Designing a minibinder against ribosomal protein bS6

The target is small ribosomal subunit protein bS6 from Thermaceae.

Target sequence: MPQYDLNVILSPNLDPAQIALEKDQIQAALERYKASVKHLDEWGSRRLAYPIEKDREGYFLMYTVEMEKEAANPLEKELLLRDNVRRVMIVRERQEAKVSKRSQAQRV

Starting binder: SSNMTEEEAKEVIKRMIANYPEEERKELERRLEGFSLDDLEYIIDVLSKADEIAFVYLYEQKERYPKSADVYSFAIDTLKVRFRLKAQQ

Structure prediction before any mutation:
């Protein structure tokens, strides 16, 4: 089953209980589409590292999920129905992400 | 997903950047020669869905997966030109 990077950006103005609710809703949506979470990297509030312009903040949830390719578009549309979800971007995960041997070769 | 050849995938990307200034376009087109079909299909997917917020995602992927850094750098560099041209409008 193919893997995808599911990037969800929530409103920056949520308290912890609201964030927990949105994560529960994302999990429920994933289950409806038979998607399983391989990894969640919860980055939290981040300023946008926009190389040309400095601007907005958002609360970043960076999922890696397994799901059928046909699930991506309807999942994205469903997640965007929630008022607190500002952005959803789903892209196919790179094959190297599964065999990351060169991560050890990083240099300063 | 598609039955696209490597050359067809390169042409899709060339069309996406066709309106870029000549020197920047030529440099990006030169970099395509080093990518596999899988790389090219990924780039097409990212460029078709990415907007100005995608930079956070792409920079993280580049740091996290250094073996694919050239793929993420290509997408980043291509998006930088796109948003610069948008800002000039």
């Amino acid at each position: 089953m193919p893997q995808y990077d599911l990037n969800v950006i929530l409103s920056p103005n949520l308290d912890p209980a609201q964030i927990a609710l949105e994560k529960d809703q994302i999990q429920a949506a994933l289950e409806r589409y038979k998607a399983s979470v391989k990894h969640l990297d919860e980055w939290g509030s981040r300023r946008l590292a926009y190389p040309i312009e400095k601007d907005r903040e958002g609360y970043f949830l960076m999922y890696t999920v397994e799901m059928e390719k046909e699930a991506a578009n309807p999942l994205e549309k469903e997640l965007l129905l929630r008022d607190n979800v500002r952005r959803v971007m789903i892209v196919r995960e790179r094959q190297e992400a599964k065999v990351s041997k060169r991560s050890q070769a990083q240099r300063v | 997903s598609s039955n696209m050849t490597e050359e067809e995938a390169k042409e899709v990307i060339k069309r996406m950047i066709a309106n870029y200034p000549e020197e920047e376009r030529k440099e990006l087109e030169r970099r395509l020669e080093g990518f596999s079909l899988d790389d090219l299909e990924y780039i097409i997917d990212v460029l078709s869905k990415a907007d100005e917020i995608a930079f956070v995602y792409l920079y993280e992927q580049k740091e996290r997966y250094p073996k694919s850094a050239d793929v993420y750098s290509f997408a980043i560099d291509t998006l930088k030109v796109r948003f610069r041209l948008k800002a000039q409008q």

All structures and binding outcomes here are computed predictions, not measurements.

Q: In the starting binder, our first reference, Ala54 in helix 4 rests on target Met89, and Arg84 in helix 5 grazes target Ile52. After A54E/R84Q, is the binder predicted to bind more or less avidly?

A: Far more avidly, it seems, and this mutant becomes the reference. In a shifted pose, Glu54 keeps the Met89 contact and forms a salt bridge with target Arg87, while Gln84 stays marginal. The new charge pair is the likeliest cause, though the mutations are not tested separately.

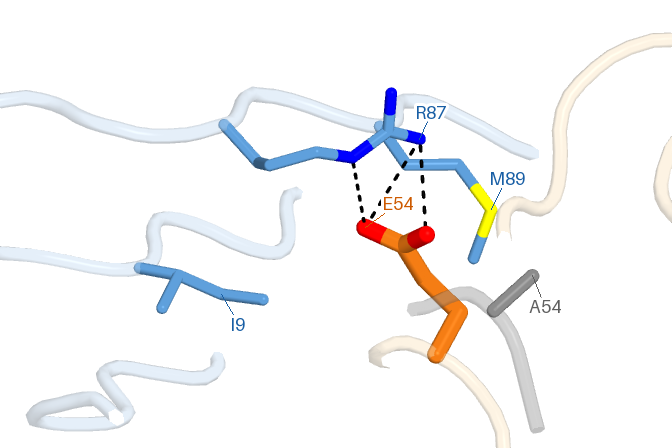
A54E beside target Ile9, Arg87 and Met89, with the old side chain gray, the new one orange and target residues blue. In every panel, a dashed line is a polar contact in that particular model; the text counts only contacts that most of the models share.

Q: Binder Glu54 pairs with target Arg87, and Lys80 in helix 5 lies against target Tyr50. Does E54V/K80R leave predicted binding better or worse than the reference?

A: Far worse. Val54 touches only target Met89, and Arg80 has no lasting contact. The binder shifts, and its Asp51 and Glu52 pair with Arg87 instead, apparently without making up the loss.

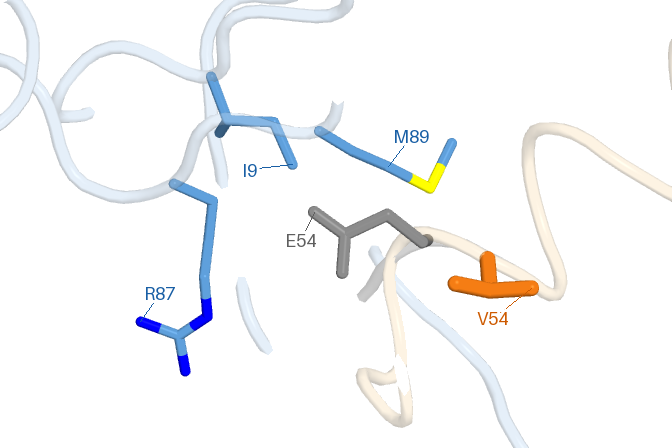
E54V with target Ile9, Arg87 and Met89.

Q: Binder Ser36, in a loop, has no stable contact. Lys49 in helix 3 touches target Met89 and hydrogen-bonds with target Arg87 and the Ile90 backbone. What does S36T/K49W do to predicted affinity?

A: It lowers it sharply. Thr36 stays free. Trp49 keeps the Met89 and Ile90 contacts and reaches target Glu76 and Val88, but loses the bond to Arg87 as the pose moves. The bulky ring may push the binder into a poorer fit.

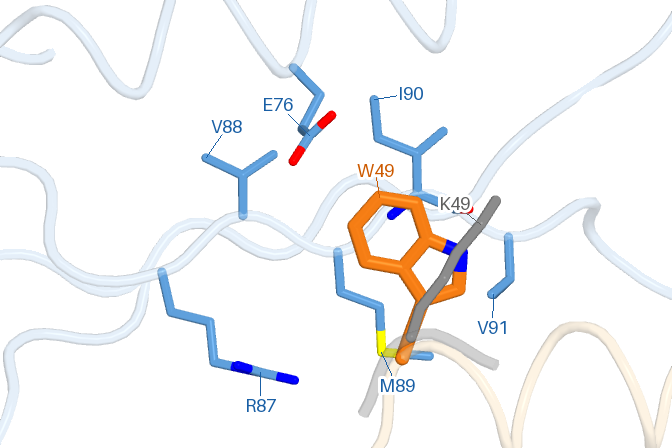
K49W among target Glu76, Arg87, Val88, Met89 and Ile90.

Q: Binder Gln61 in helix 4 hydrogen-bonds to target Asp5, and loop residue Ser68 brushes target Glu96. If you try Q61K/S68D, what outcome do you anticipate?

A: An improvement in predicted binding, and this mutant becomes the reference. Lys61 forms salt bridges with target Asp5 and Glu93, and Asp68 with target Arg94. The pose adjusts, bringing binder Asp51 to target Tyr50 and Arg87. Complementary charges probably explain the gain, though neither mutation can be credited alone.

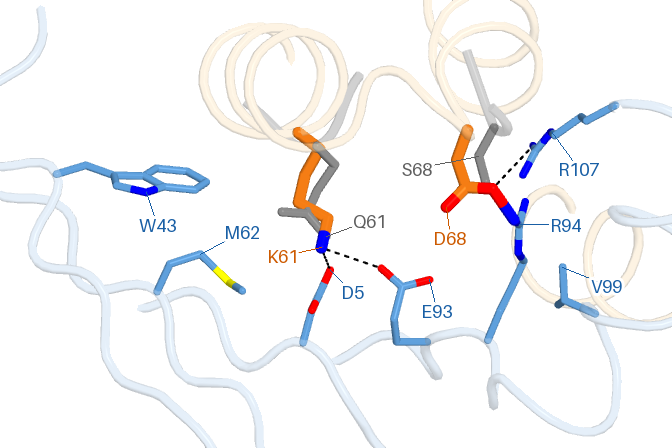
Q61K/S68D with target Asp5, Trp43, Glu93 and Arg94.

Q: Binder Glu23 in helix 2 holds no target residue, while Ile53 in helix 4 nestles among target Leu48, Tyr50, Ile52 and Arg87. Does E23K/I53L make the binder bind better?

A: No, it is predicted to bind worse. Lys23 finds no partner. Leu53 keeps Leu48 and Arg87 but trades Tyr50 and Ile52 for target Ile9. Isoleucine branches closer to the backbone, a shape that may suit this target loop better.

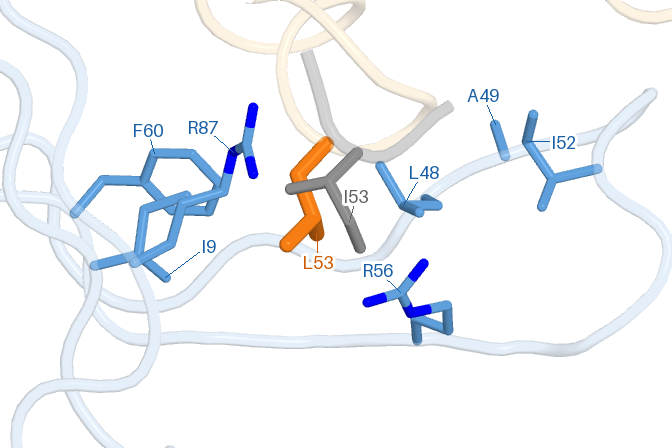
I53L with target Ile9, Leu48, Ile52 and Arg87.

Q: Binder Ile53 sits against that same target loop, and Glu54 against target Arg87 and Met89. After I53F/E54V, is the binder expected to bind more or less avidly?

A: Less avidly, it seems. The pose shifts, Phe53 exchanges target Tyr50 and Ile52 for Ile9 just as leucine does, and Val54 cannot form a salt bridge. Either loss could contribute.

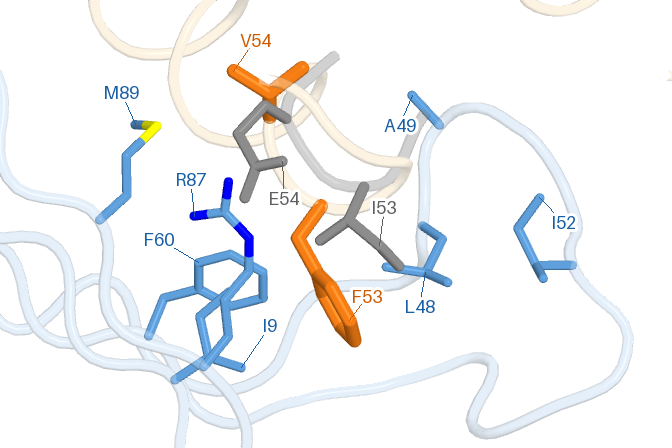
I53F/E54V with target Ile9, Leu48, Ile52, Arg87 and Met89.

Q: Binder Asp39 in helix 3 pairs with target Arg94 and Arg102. Tyr57 in helix 4 hydrogen-bonds to target Asp5 and lies against target Asn7, Trp43 and Met89. Does D39Q/Y57L leave predicted binding better or worse than the reference?

A: Far worse, with no reliable placement of the binder from which to read contacts. Glutamine removes a charge, and leucine lacks tyrosine's ring and hydroxyl, so both helices plausibly lose an anchor.

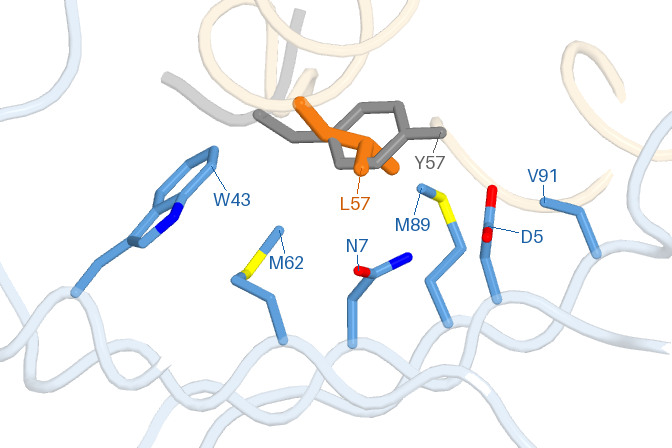
Y57L with target Asp5, Asn7, Trp43 and Met89.

Q: Binder loop residues Ser36 and Lys67 have no persistent contact with the target. What does S36D/K67E do to affinity?

A: Nothing meaningful; predicted affinity holds steady, and the reference stays. Asp36 only skims target Lys98, and Glu67 remains unengaged. These charges probably sit too far toward the edge of the interface to matter.

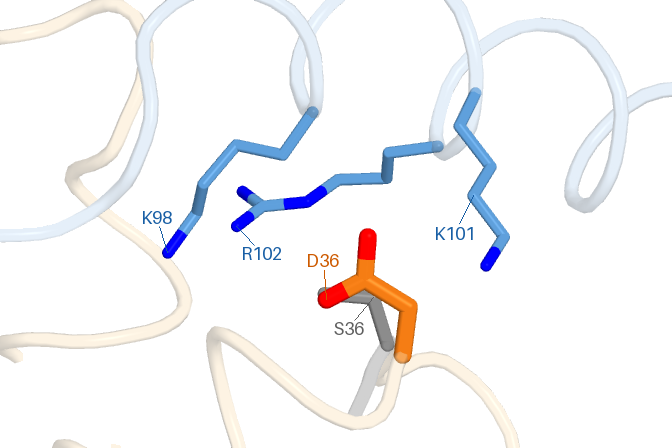
S36D near target Lys98, Lys101 and Arg102.

Q: Binder Glu54 pairs with target Arg87, and Lys61 with target Asp5 and Glu93. If you try E54N/K61M, what outcome do you anticipate?

A: A large decline in predicted binding. In an altered pose, Asn54 touches only target Met89, and Met61 hardly reaches Asp5. Both side chains are neutral, so the missing salt bridges are the likely cause.

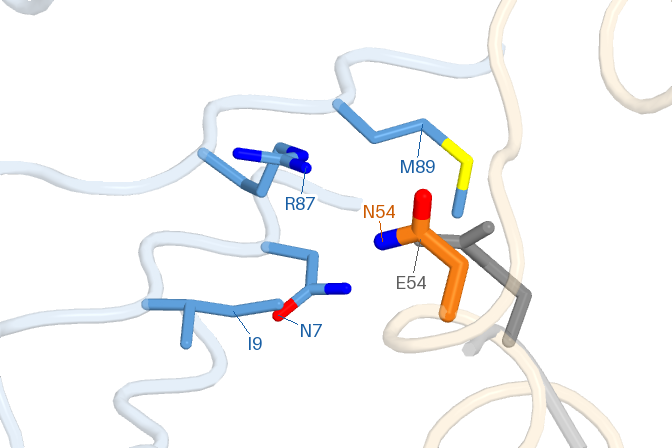
E54N with target Asn7, Ile9, Arg87 and Met89.

Q: Binder loop residue Asp51 hydrogen-bonds to target Tyr50 and pairs with target Arg87, while Lys67 has no regular partner. Does D51Y/K67W make the binder bind better?

A: No, modelled binding is worse. Tyr51 merely leans on Arg87. Trp67 meets target Glu96 and Val99, and its backbone hydrogen-bonds to target Arg102. These additions seem not to repay the polar contacts lost at position 51, though tryptophan may carry its own cost.

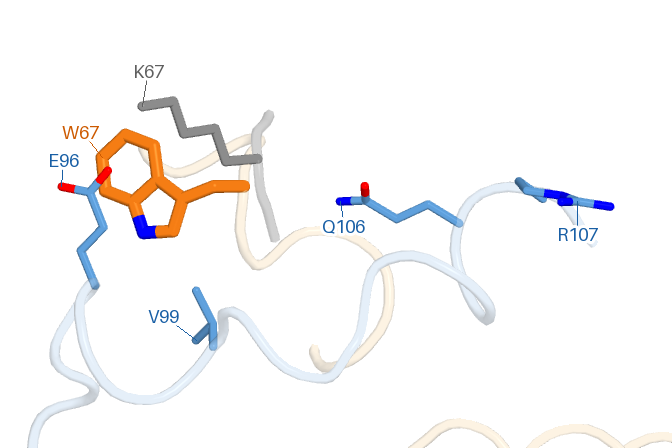
K67W with target Glu96, Val99, Gln106 and Arg107.

Q: Binder Glu52 in helix 4 lightly brushes target Ala49 and Tyr50, and Val71 in helix 5 just reaches target Arg94. After E52Q/V71T, is the binder predicted to bind more or less avidly?

A: Far less avidly, it seems. The binder repositions, Gln52 hydrogen-bonds to target Glu76, and binder Asp51 leaves target Tyr50. Thr71 still only grazes Arg94. The faint original contacts do not explain so large an effect.

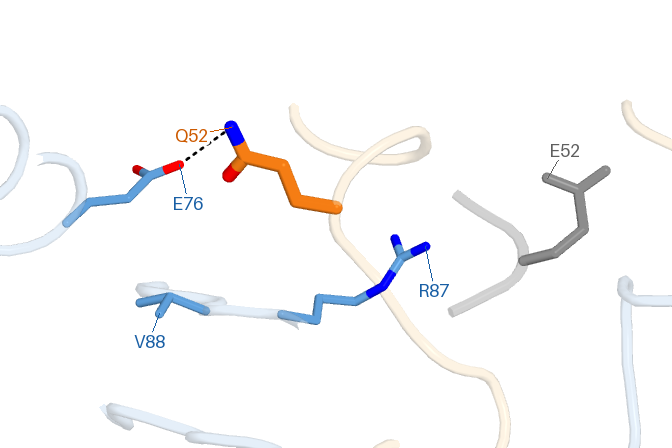
E52Q with target Glu76, Arg87 and Val88, the old binder overlaid on the new pose.

Q: Binder Lys61 has salt bridges to target Asp5 and Glu93, and Asp68 to target Arg94. Does K61Q/D68N leave predicted binding better or worse than the reference?

A: Worse. Gln61 hydrogen-bonds to Asp5, and Asn68 scarcely meets Arg94. These amides remain polar, which suggests that charge itself matters at one or both positions.

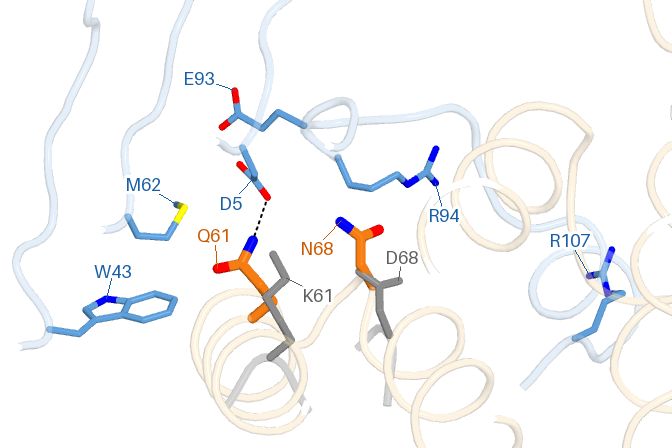
K61Q/D68N with target Asp5, Trp43, Glu93 and Arg94.

Q: Binder Glu54 engages target Arg87 and Met89. Further along helix 4, Glu60 rests on target Trp43 and pairs with target Arg46. What does E54Q/E60A do to predicted affinity?

A: It lowers it greatly. Gln54 still touches Met89 and Ala60 still touches Trp43, but the salt bridges vanish and the pose changes. Glutamine is about the size of glutamate, so lost charge is a likely cause, with each position's share unknown.

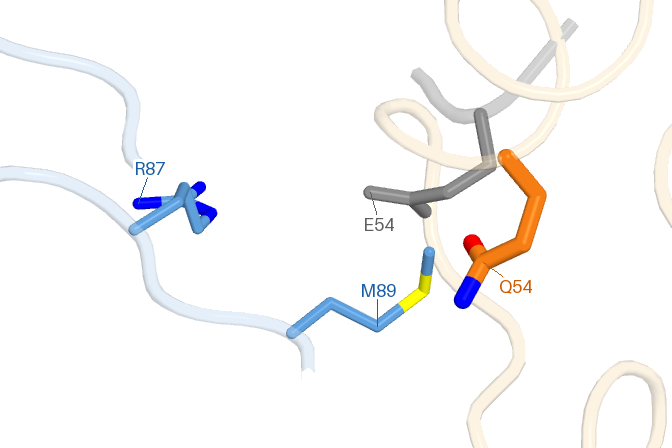
E54Q with target Arg87 and Met89.

Q: Binder Glu54 pairs with target Arg87, and Val56, also in helix 4, sits against target Arg46 and Phe60. If you try E54K/V56S, what outcome do you anticipate?

A: A steep decline in computed binding. The binder moves, leaving Lys54 with only target Met89 and Ser56 with only Phe60. Lysine probably repels Arg87, and serine offers less nonpolar surface than valine.

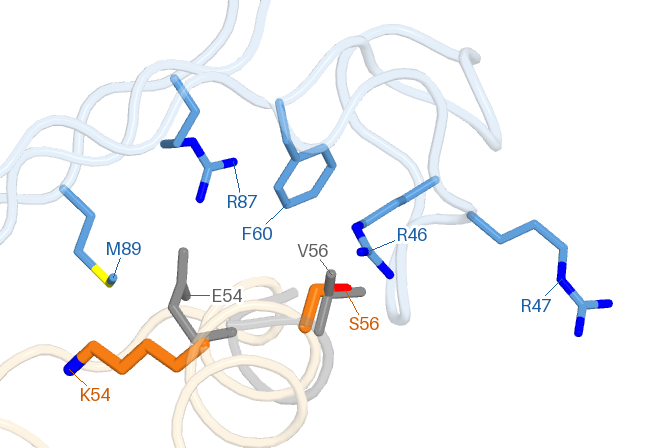
E54K/V56S with target Arg46, Phe60, Arg87 and Met89.

Q: Binder Ser36 lacks a stable contact, and Tyr42 in helix 3 lies on target Val91. Does S36W/Y42N make the binder bind better?

A: No, it is predicted to bind far worse. Trp36 reaches target Lys101. Asn42 leaves Val91, touching target Arg94 and hydrogen-bonding to the target's Arg92 backbone. Losing the aromatic cover over Val91 may be the problem, though the added tryptophan cannot be ruled out.

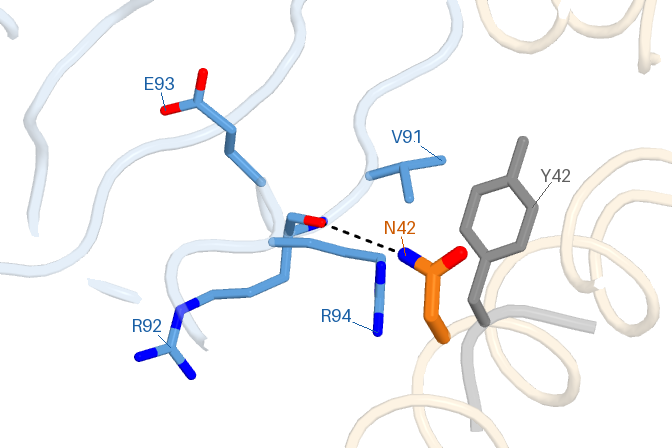
Y42N with target Val91, Arg92, Glu93 and Arg94.

Q: Binder Arg64 in helix 4 pairs with target Asp41 and rests on target Trp43, near the target's like-charged Arg46. Tyr72 in helix 5 hydrogen-bonds to target Glu93. After R64V/Y72K, is the binder expected to bind more or less avidly?

A: Far less avidly, it seems, and its position on the target becomes uncertain. Losing arginine's salt bridge, tyrosine's ring and hydroxyl, or both presumably outweighs any relief from repulsion.

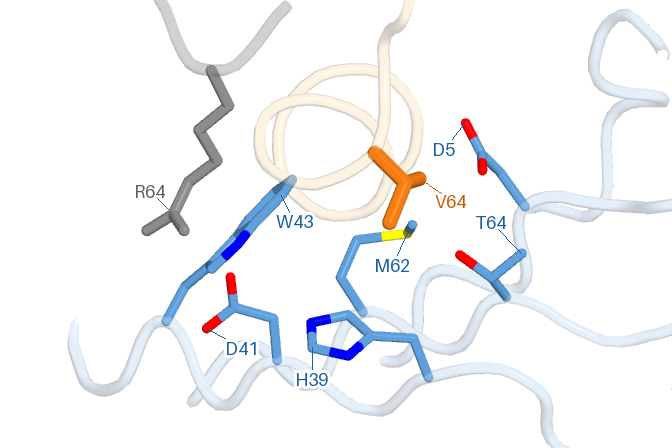
R64V with target His39, Asp41 and Trp43, the mutant overlaid on the earlier design's pose.

Q: Binder Tyr57 covers target Asp5, Asn7, Trp43 and Met89, and Lys61 pairs with target Asp5 and Glu93. Does Y57K/K61H leave predicted binding better or worse than the reference?

A: Far worse, and no trustworthy bound arrangement emerges. Lysine could in principle pair with Asp5 but, like leucine, lacks the flat ring that position 57 may need. Histidine is mostly neutral and probably replaces Lys61 poorly.

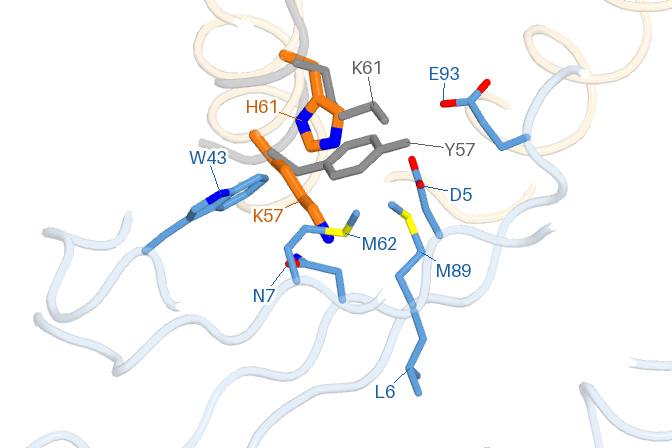
Y57K/K61H with target Asp5, Asn7, Trp43, Met89 and Glu93, the mutant overlaid on the earlier design's pose.

The best design overall carries A54E/Q61K/S68D/R84Q. It has a confidently modelled interface and is predicted to bind far better than the starting binder.

Final binder: SSNMTEEEAKEVIKRMIANYPEEERKELERRLEGFSLDDLEYIIDVLSKADEIEFVYLYEKKERYPKDADVYSFAIDTLKVRFQLKAQQ

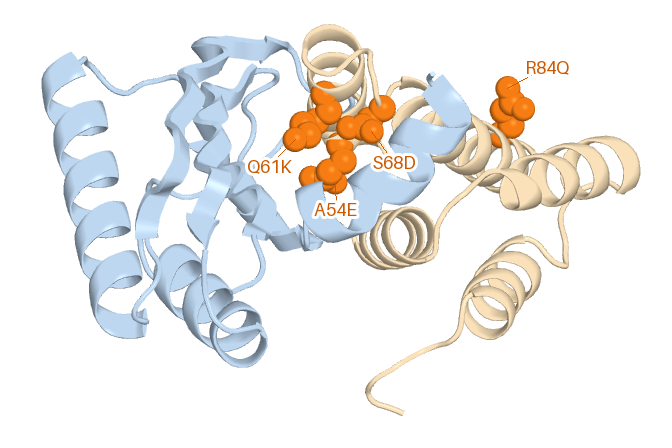
The whole final complex, with the target pale blue, the binder pale orange and side chains that differ from the start as orange spheres.

The predictions favor a binder that matches the charges on the target's strands, chiefly through helix 4. The best-supported choice is glutamate at binder position 54, facing target Arg87: every mutant that replaces it fares worse, although each carries a second mutation. Binder Lys61, facing target Asp5 and Glu93, and binder Asp68, facing target Arg94, are favored together. With less certainty, the predictions also support keeping binder Asp39, Asp51 and Glu60 opposite target arginines, and binder Arg64 opposite target Asp41.

Among these charges, the predictions favor the binder's existing shapes: aromatic Tyr57 between target Asp5, Trp43 and Met89, aromatic Tyr42 over target Val91, branched Ile53 against the target's Leu48 to Ile52 loop, and nonpolar Val56 on target Arg46 and Phe60. They argue against neutralizing or reversing paired charges, replacing interface tyrosines, including binder Tyr72, or putting a bulky ring at binder position 49. New peripheral contacts from binder positions 36 and 67 bring no predicted gain in the combinations tried, and even lightly engaged binder residues such as Glu52 and Val71 cannot be assumed safe to change.